The target is an acyl-CoA thioesterase from Synergistales.

Target sequence: MSSEIPFTLRVRYGDTDQMGVVYYANYLYWFEVGRTEFCRAFGKSYADWEAEGVFLPVVESHCRYRHPARYEDQITVYTKIGEMKSSSVVFECRIEREPDRKPIASGWTRHAFVDRKGKILRGDNPLRRWIETLGE

Starting minibinder sequence: MDEEVERLIREILEKFKGTKVEPEARELERRIREVMRNRDKLPGIVTIEWFLGGERIRLRVRPRLQ

Folding the sequences together gives this model.
Amino acid sequence: MSSEIPFTLRVRYGDTDQMGVVYYANYLYWFEVGRTEFCRAFGKSYADWEAEGVFLPVVESHCRYRHPARYEDQITVYTKIGEMKSSSVVFECRIEREPDRKPIASGWTRHAFVDRKGKILRGDNPLRRWIETLGE
Amino acid sequence: MDEEVERLIREILEKFKGTKVEPEARELERRIREVMRNRDKLPGIVTIEWFLGGERIRLRVRPRLQ
């Protein structure tokens, strides 16, 4: 449905343990970066949606680890829109090492559409409409 | 610590004890414990999967209630 948006970064010392292996929790952080960069690629930020009254807390995540990333690896996070329901949307992510494109990890995050008070937004909202326009 | 997580760790270590992949099983134990130590940084409910010795290992982690 939506375009897959890449974001490339180099693994830093602070991302890794004493053995130079990336902390597993750090991959979820990279999924977050991927979501942020996805929105920016289409001219939006989370702050833009929040100003319009729509918030996207993560309610569930899934991460499958294939191979560890290590200090100084160059990795690319690919992010796209997945399943959308009346009150939620999924971002799908995958991470590859450059230049050999070795699969590192993959997964998804599910987000609820909520208002400023944290109440679930069912049905139409500005962010949902925006996502629907990306369906090219 | 979470009883389900400790059970999972025991099952992993027992299943692969004495096998060629035992070192990898002990590394996975360390990584599971790392995830649990950092569960406050996890977004929502997180399902994490690994493959070890041809087995799928899955951990579901809920955010800590303060």

Every structure and every effect on binding described here comes from a model's prediction of the interface, and none is measured.

What happens when the binder's Val35 changes to Gln and Ile48 to Thr?

Prediction: The design is less likely to bind, by the model. In the starting design, Val35 on the second helix rests against the target's Tyr24, and Ile48 on the first strand meets the target's Tyr65. Both substitutions put polar groups where hydrocarbon met an aromatic ring, which may explain the loss. The model cannot place the variant reliably, so its contacts are unknown. The starting design remains the parent sequence.

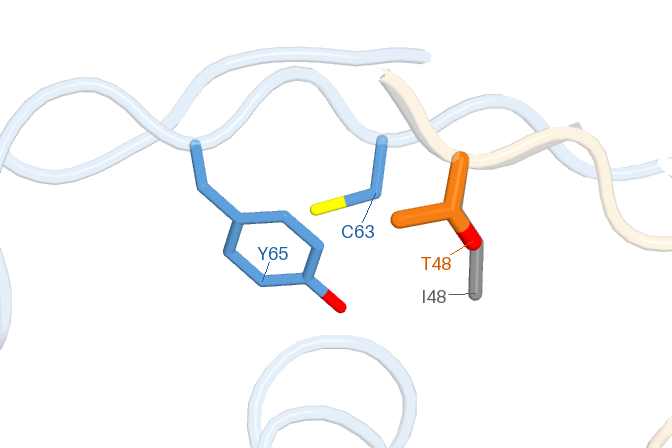
Ile48 to Thr near the target's Cys63 and Tyr65, with the old side chain in gray, the new one in orange and target residues in blue. The close-ups each come from a single predicted structure, whose polar contacts are dashed; only those that persist from model to model count as bonds in the text.

How does the binder fare with Arg31 to Gln, Asp40 to Ser and Ile48 to Phe?

Prediction: A large gain is predicted, and this design becomes the parent sequence. Arg31, on the second helix, forms a salt bridge with the target's Asp17 and lies against its Val21 and Tyr24. The shorter Gln keeps the Tyr24 contact and hydrogen bonds to both Asp17 and the Tyr24 backbone, while the binder's Glu34 gives up its own bond to that backbone. Phe48 meets the target's Tyr65 as Ile did, now ring to ring. Position 40 has no lasting target contact in either form. Gln31 and Phe48 are plausible contributors, but this design cannot separate them.

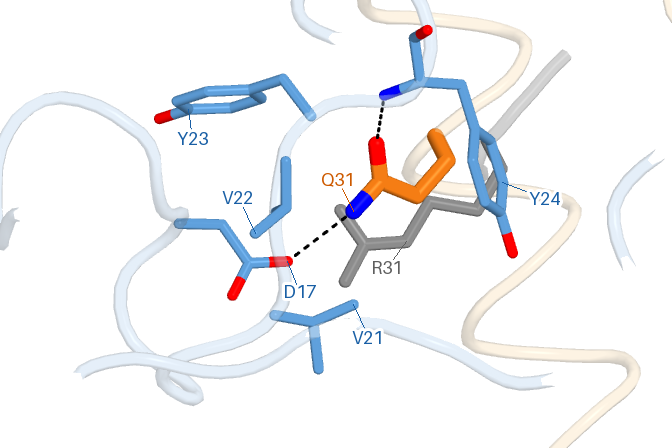
Arg31 to Gln beside the target's Asp17, Val21, Val22, Tyr23 and Tyr24.

What follows from Glu49 to Arg together with Arg60 to Ala?

Prediction: The pair is predicted to be strongly deleterious, and the parent sequence stays. The binder's Glu49 belongs to the first strand, which pairs with a target strand through backbone hydrogen bonds. Its side chain hydrogen bonds to the target's His62 and forms a salt bridge with Arg64. Arg60, on the binder's second strand, forms a salt bridge with the target's Glu60. The variant has no trustworthy placement, but the substitutions would remove both charge pairs and bring a positive charge toward Arg64.

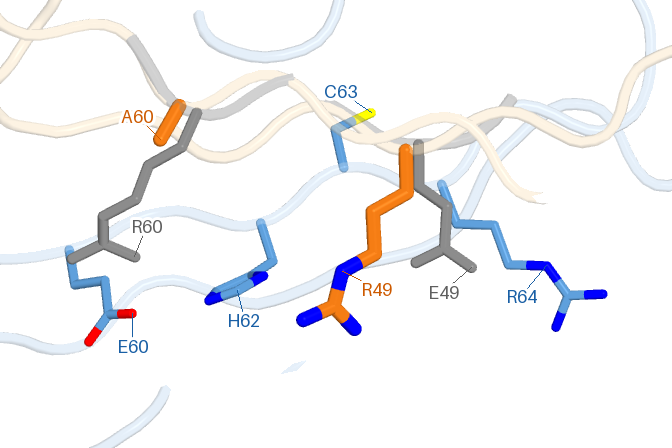
Glu49 to Arg and Arg60 to Ala, with the target's Glu60, His62, Cys63 and Arg64.

What is the effect of Glu27 to Tyr, Gln31 to Phe and Glu49 to Tyr?

Prediction: The model gives a large loss, so none is kept. In the parent sequence, Glu27 on the second helix touches the target's Val21 and sits near the like charge of Asp17. Tyr would remove that repulsion, but Phe31 cannot make the side-chain hydrogen bonds of Gln, and Tyr49 has no charge to pair with the target's Arg64. These missing polar interactions may be the cause, although the binding arrangement is too uncertain to inspect.

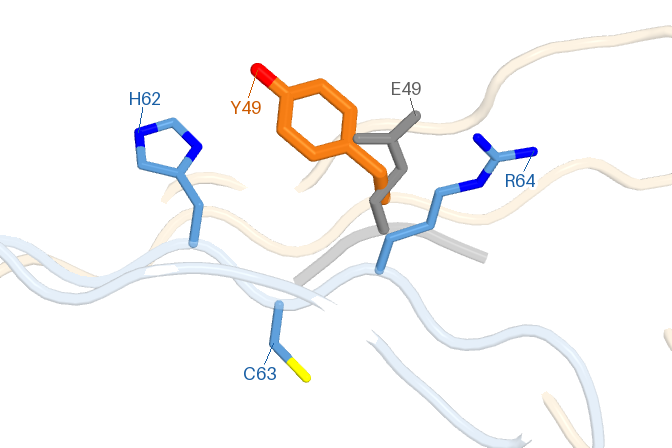
Glu49 to Tyr beside the target's His62, Cys63 and Arg64.

Where do Glu34 to Lys and Gly44 to Ala leave the design?

Prediction: Together they are predicted to be neutral, and the parent sequence is retained. Lys34, on the second helix, lies against the target's Tyr23 as Glu did. Gly44, in the loop before the first strand, only grazes the target's Val59, whereas Ala reaches both Val58 and Val59. The binder's Val35 also picks up Tyr23. The added contacts bring no net predicted benefit.

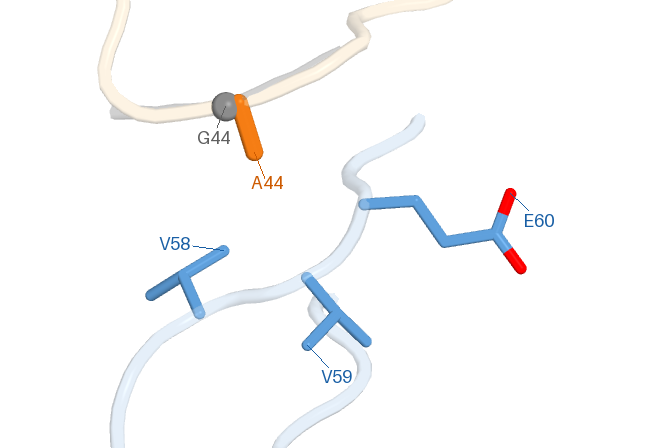
Gly44 to Ala next to the target's Val58, Val59 and Glu60.

How does the model respond to Phe48 to Trp with Glu49 to Pro?

Prediction: This design is far less likely to bind, by the model, and is set aside. In the parent sequence, Phe48 meets the target's Tyr65, and the Glu49 backbone hydrogen bonds to the target's Cys63 and Tyr65. Proline lacks a backbone NH, so it would be expected to disrupt this strand pairing as well as the salt bridge to Arg64. Trp also needs more room than Phe. No reliable complex emerges to show which matters more.

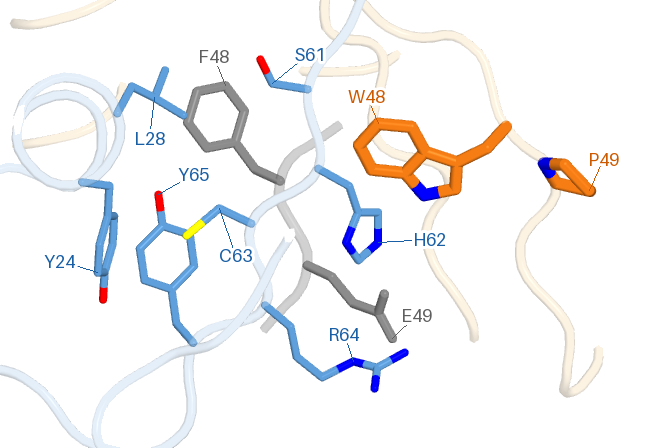
Glu49 to Pro and Phe48 to Trp, overlaid on the parent sequence's pose, with the target's Tyr24, Leu28 and Ser61 through Tyr65.

What comes of the binder's Val21 to Ala and Glu34 to Arg?

Prediction: The combination is predicted to be beneficial and becomes the parent sequence. Both positions are on the second helix, where position 21 makes no persistent target contact before or after. Arg34 keeps the contact with the target's Tyr23, which the binder's Val35 now joins. A flat guanidinium group can suit an aromatic ring, but the contacts do not settle the cause: the neutral Lys34 design gains the same Val35 contact, and Ala21 could act indirectly.

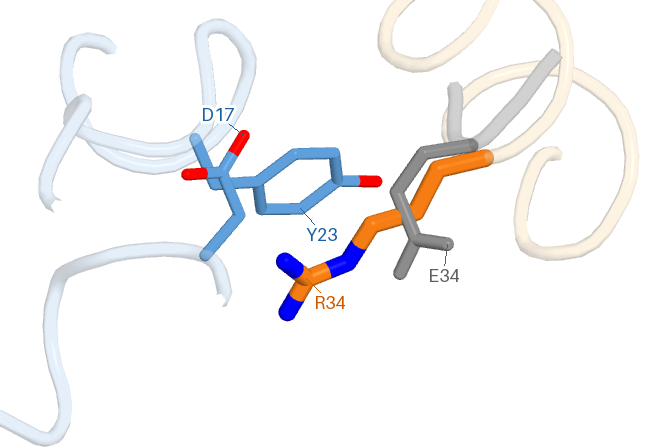
Glu34 to Arg with the target's Asp17 and Tyr23.

What about Arg30 to Lys combined with Arg34 to Gln?

Prediction: A loss is predicted, leaving the parent sequence unchanged. Arg30, also on the second helix, brushes the target's Met19, while Lys has no consistent partner. Gln34 still touches the target's Tyr23, but the binder's Val35 no longer does, and the binder's Leu28 comes against the target's Tyr24. The helix may sit less favorably on these tyrosines, though either substitution could be responsible.

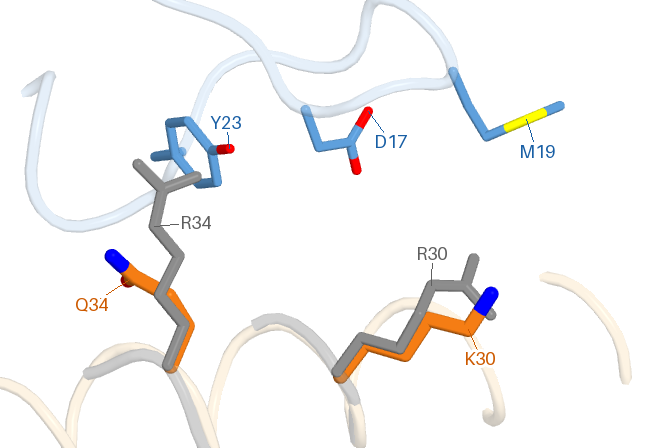
Arg34 to Gln and Arg30 to Lys near the target's Asp17, Met19 and Tyr23.

What does Val35 to Ile do on its own?

Prediction: The design is more likely to bind, by the model, and Ile35 is carried into the parent sequence. Ile preserves the contact with the target's Tyr23, and the binder's Phe48 now also reaches the target's Ala25. Ile keeps the branched, nonpolar shape of Val and adds one carbon, so it may fill the space between helix and target more snugly.

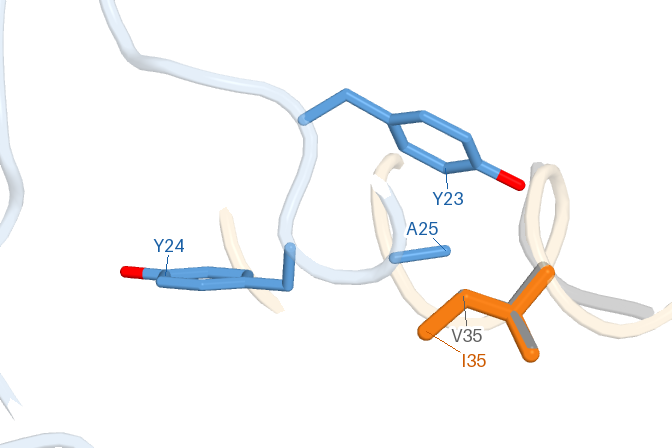
Val35 to Ile beside the target's Tyr23, Tyr24 and Ala25.

And how does Ile35 to Met compare?

Prediction: This substitution is predicted to be deleterious, so Ile stays. Met35 touches the target's Ala25 instead of Tyr23, and the binder's Phe48 loses its own contact with Ala25. The binder's Leu28 gains a contact with the target's Tyr24, and Arg34 a hydrogen bond to Tyr23, without making up the difference. The longer, unbranched Met may intrude where Phe48 fits, suggesting that shape matters here as well as hydrophobicity.

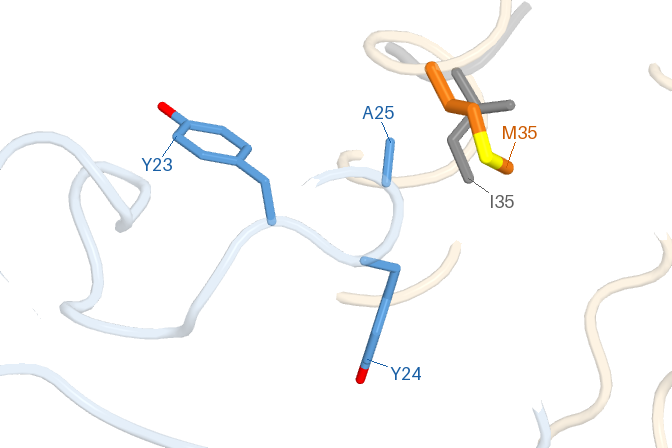
Ile35 to Met with the target's Tyr23, Tyr24 and Ala25.

What results from Gln31 to Arg plus Phe48 to Glu?

Prediction: The outcome is a large predicted loss, and both are discarded. In the current parent sequence, Gln31 hydrogen bonds to the target's Asp17 and the backbone of Val22 and Tyr24, and nestles against Tyr23 and Tyr24. Phe48 covers the target's Ala25, Leu28 and Tyr65. Arg would probably disturb the hydrogen bonds, while Glu would put a charge on a largely nonpolar patch. The model finds no dependable position for the variant.

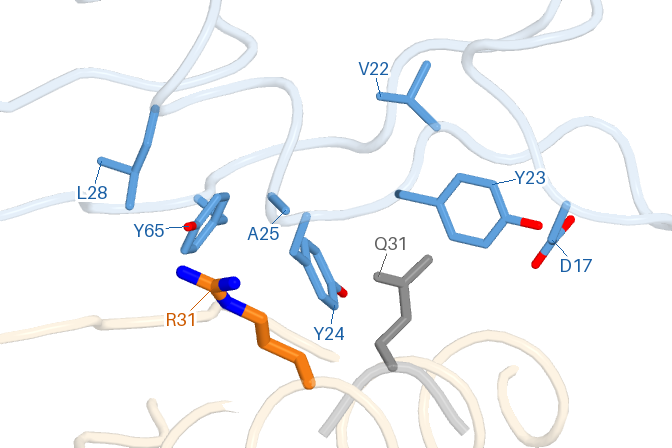
Gln31 to Arg, with the target's Asp17, Val22 through Ala25, Leu28 and Tyr65.

What if Gln31 to Arg is the only substitution?

Prediction: Alone it is predicted to be strongly deleterious, and Gln is retained. Arg31 lies against the target's Val21 and Tyr24, but loses the hydrogen bonds of Gln and forms no salt bridge with Asp17. The effect spreads: the binder's Ile35 shifts from the target's Tyr23 to Tyr24, Glu27 loses the target's Val21, and Phe48 loses Ala25. A compact amide that can both donate and accept hydrogen bonds appears to seat the helix better. This suggests that Gln31 contributes to the earlier predicted gain that introduced it.

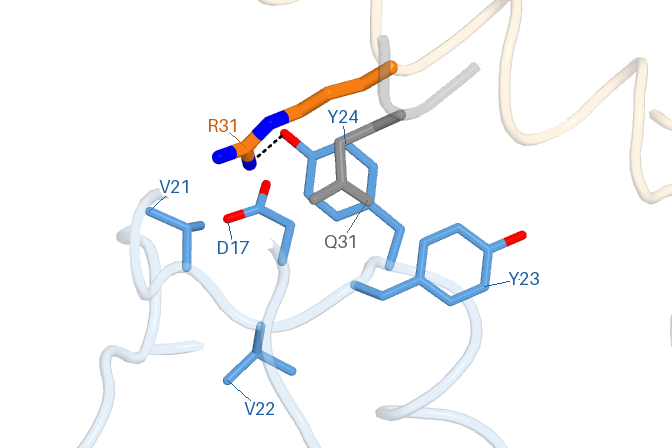
Gln31 to Arg among the target's Asp17, Val21, Val22, Tyr23 and Tyr24.

How do Glu27 to Gln and Pro43 to Glu affect the design?

Prediction: The model sees essentially no change, and the parent sequence stands. Gln27 keeps the contact with the target's Val21 and replaces the like-charge encounter with Asp17 by a hydrogen bond. In the binder's loop, Pro43 rests on the target's Leu28 and Val58. Glu keeps Val58 and hydrogen bonds to its backbone, but loses Leu28. A benefit and a cost may cancel, or both substitutions may matter little.

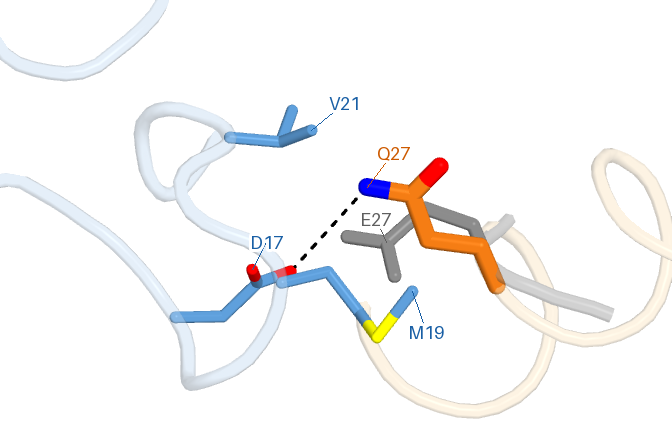
Glu27 to Gln near the target's Asp17, Met19 and Val21.

What is the result of Arg34 to Glu, Phe48 to Glu and Glu49 to Arg?

Prediction: Binding is much less likely, by the model, and none goes forward. In the parent sequence these binder residues meet the target's Tyr23, its nonpolar patch around Tyr65, and its Arg64, respectively. The variant cannot be placed with confidence. A charge on the nonpolar patch and a positive charge facing Arg64 are both plausible causes, while the reversal at position 34 undoes part of an earlier predicted gain.

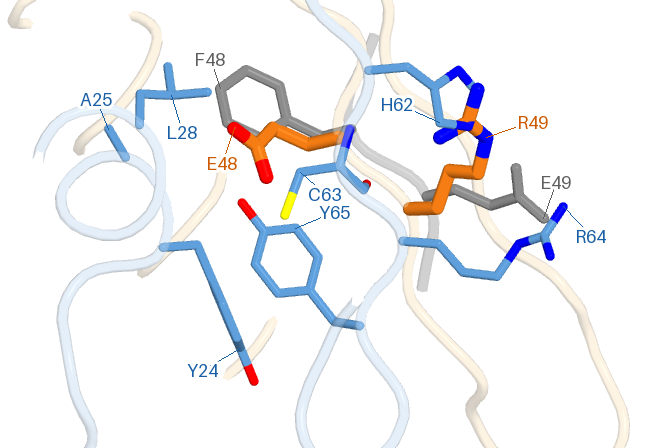
Glu49 to Arg and Phe48 to Glu, overlaid on the parent sequence's pose, with the target's Tyr24, Ala25, Leu28 and His62 through Tyr65.

How does the binder do with Val46 to Phe, Glu49 to Gly and Phe51 to Ile?

Prediction: A large loss is predicted, and the parent sequence is kept. All sit on the binder's first strand. Val46 fits against the target's Leu28 and Ser61, where Phe may be too bulky. Gly49 would give up the side-chain bonds to the target's His62 and Arg64 and could loosen the strand, while Ile51 removes a ring that lies along Arg64. The modelled complex is too uncertain to distinguish these explanations.

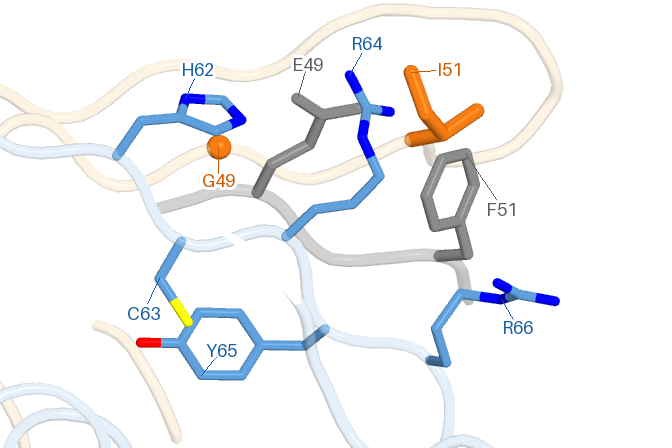
Glu49 to Gly and Phe51 to Ile alongside the target's His62 through Arg66.

What does Phe48 to Tyr change?

Prediction: The substitution is predicted to be deleterious, so Phe remains. Tyr48 still meets the target's Tyr65, but loses the contacts Phe makes with Ala25 and Leu28. The added hydroxyl probably suits this nonpolar patch poorly, through its bulk, its polarity or both.

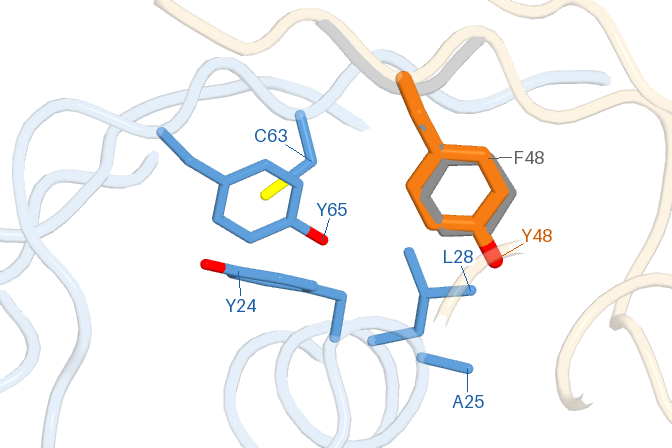
Phe48 to Tyr with the target's Tyr24, Ala25, Leu28, Cys63 and Tyr65.

The best design overall carries Val21 to Ala, Arg31 to Gln, Glu34 to Arg, Val35 to Ile, Asp40 to Ser and Ile48 to Phe. By the model, it is far more likely to bind than the starting design, and its interface is confidently predicted.

Final sequence: MDEEVERLIREILEKFKGTKAEPEARELERQIRRIMRNRSKLPGIVTFEWFLGGERIRLRVRPRLQ

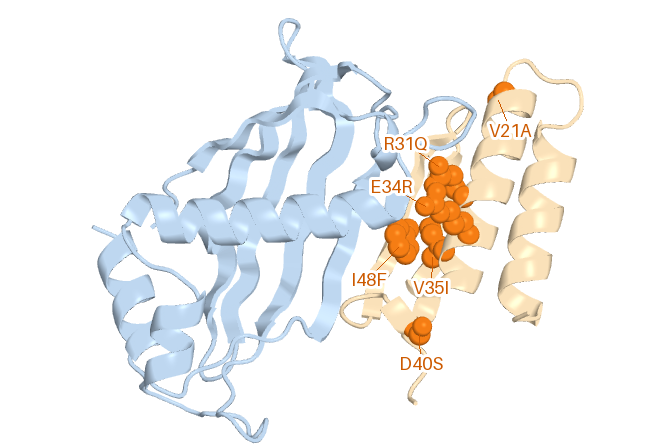
The whole final complex, with the target in pale blue, the binder in pale orange and the side chains that differ from the start as orange spheres.

The predictions favor a binder that pairs a strand with the target's Val59 to Tyr65 segment, using the backbone of binder residues Ile45, Thr47 and Glu49. They favor an acidic side chain at position 49, facing the target's His62 and Arg64. Every design replacing it fares far worse, though always with other substitutions present. Phe is preferred at position 48, against the target's Ala25, Leu28 and Tyr65. The binder's Pro43, Val46, Trp50 and Phe51 supply further nonpolar contact and Arg60 pairs with the target's Glu60, but none is tested alone.

On the helix, the predictions favor Gln31 for hydrogen bonding to the target's Asp17 and nearby backbone, and the branched, nonpolar Ile35 against the target's Tyr23. Support for Arg34 beside that tyrosine is less direct. The clearest things to avoid are Arg at position 31, Met at 35 and Tyr at 48. The combined substitutions also argue against a charge at 48 and against proline or a positive charge at 49.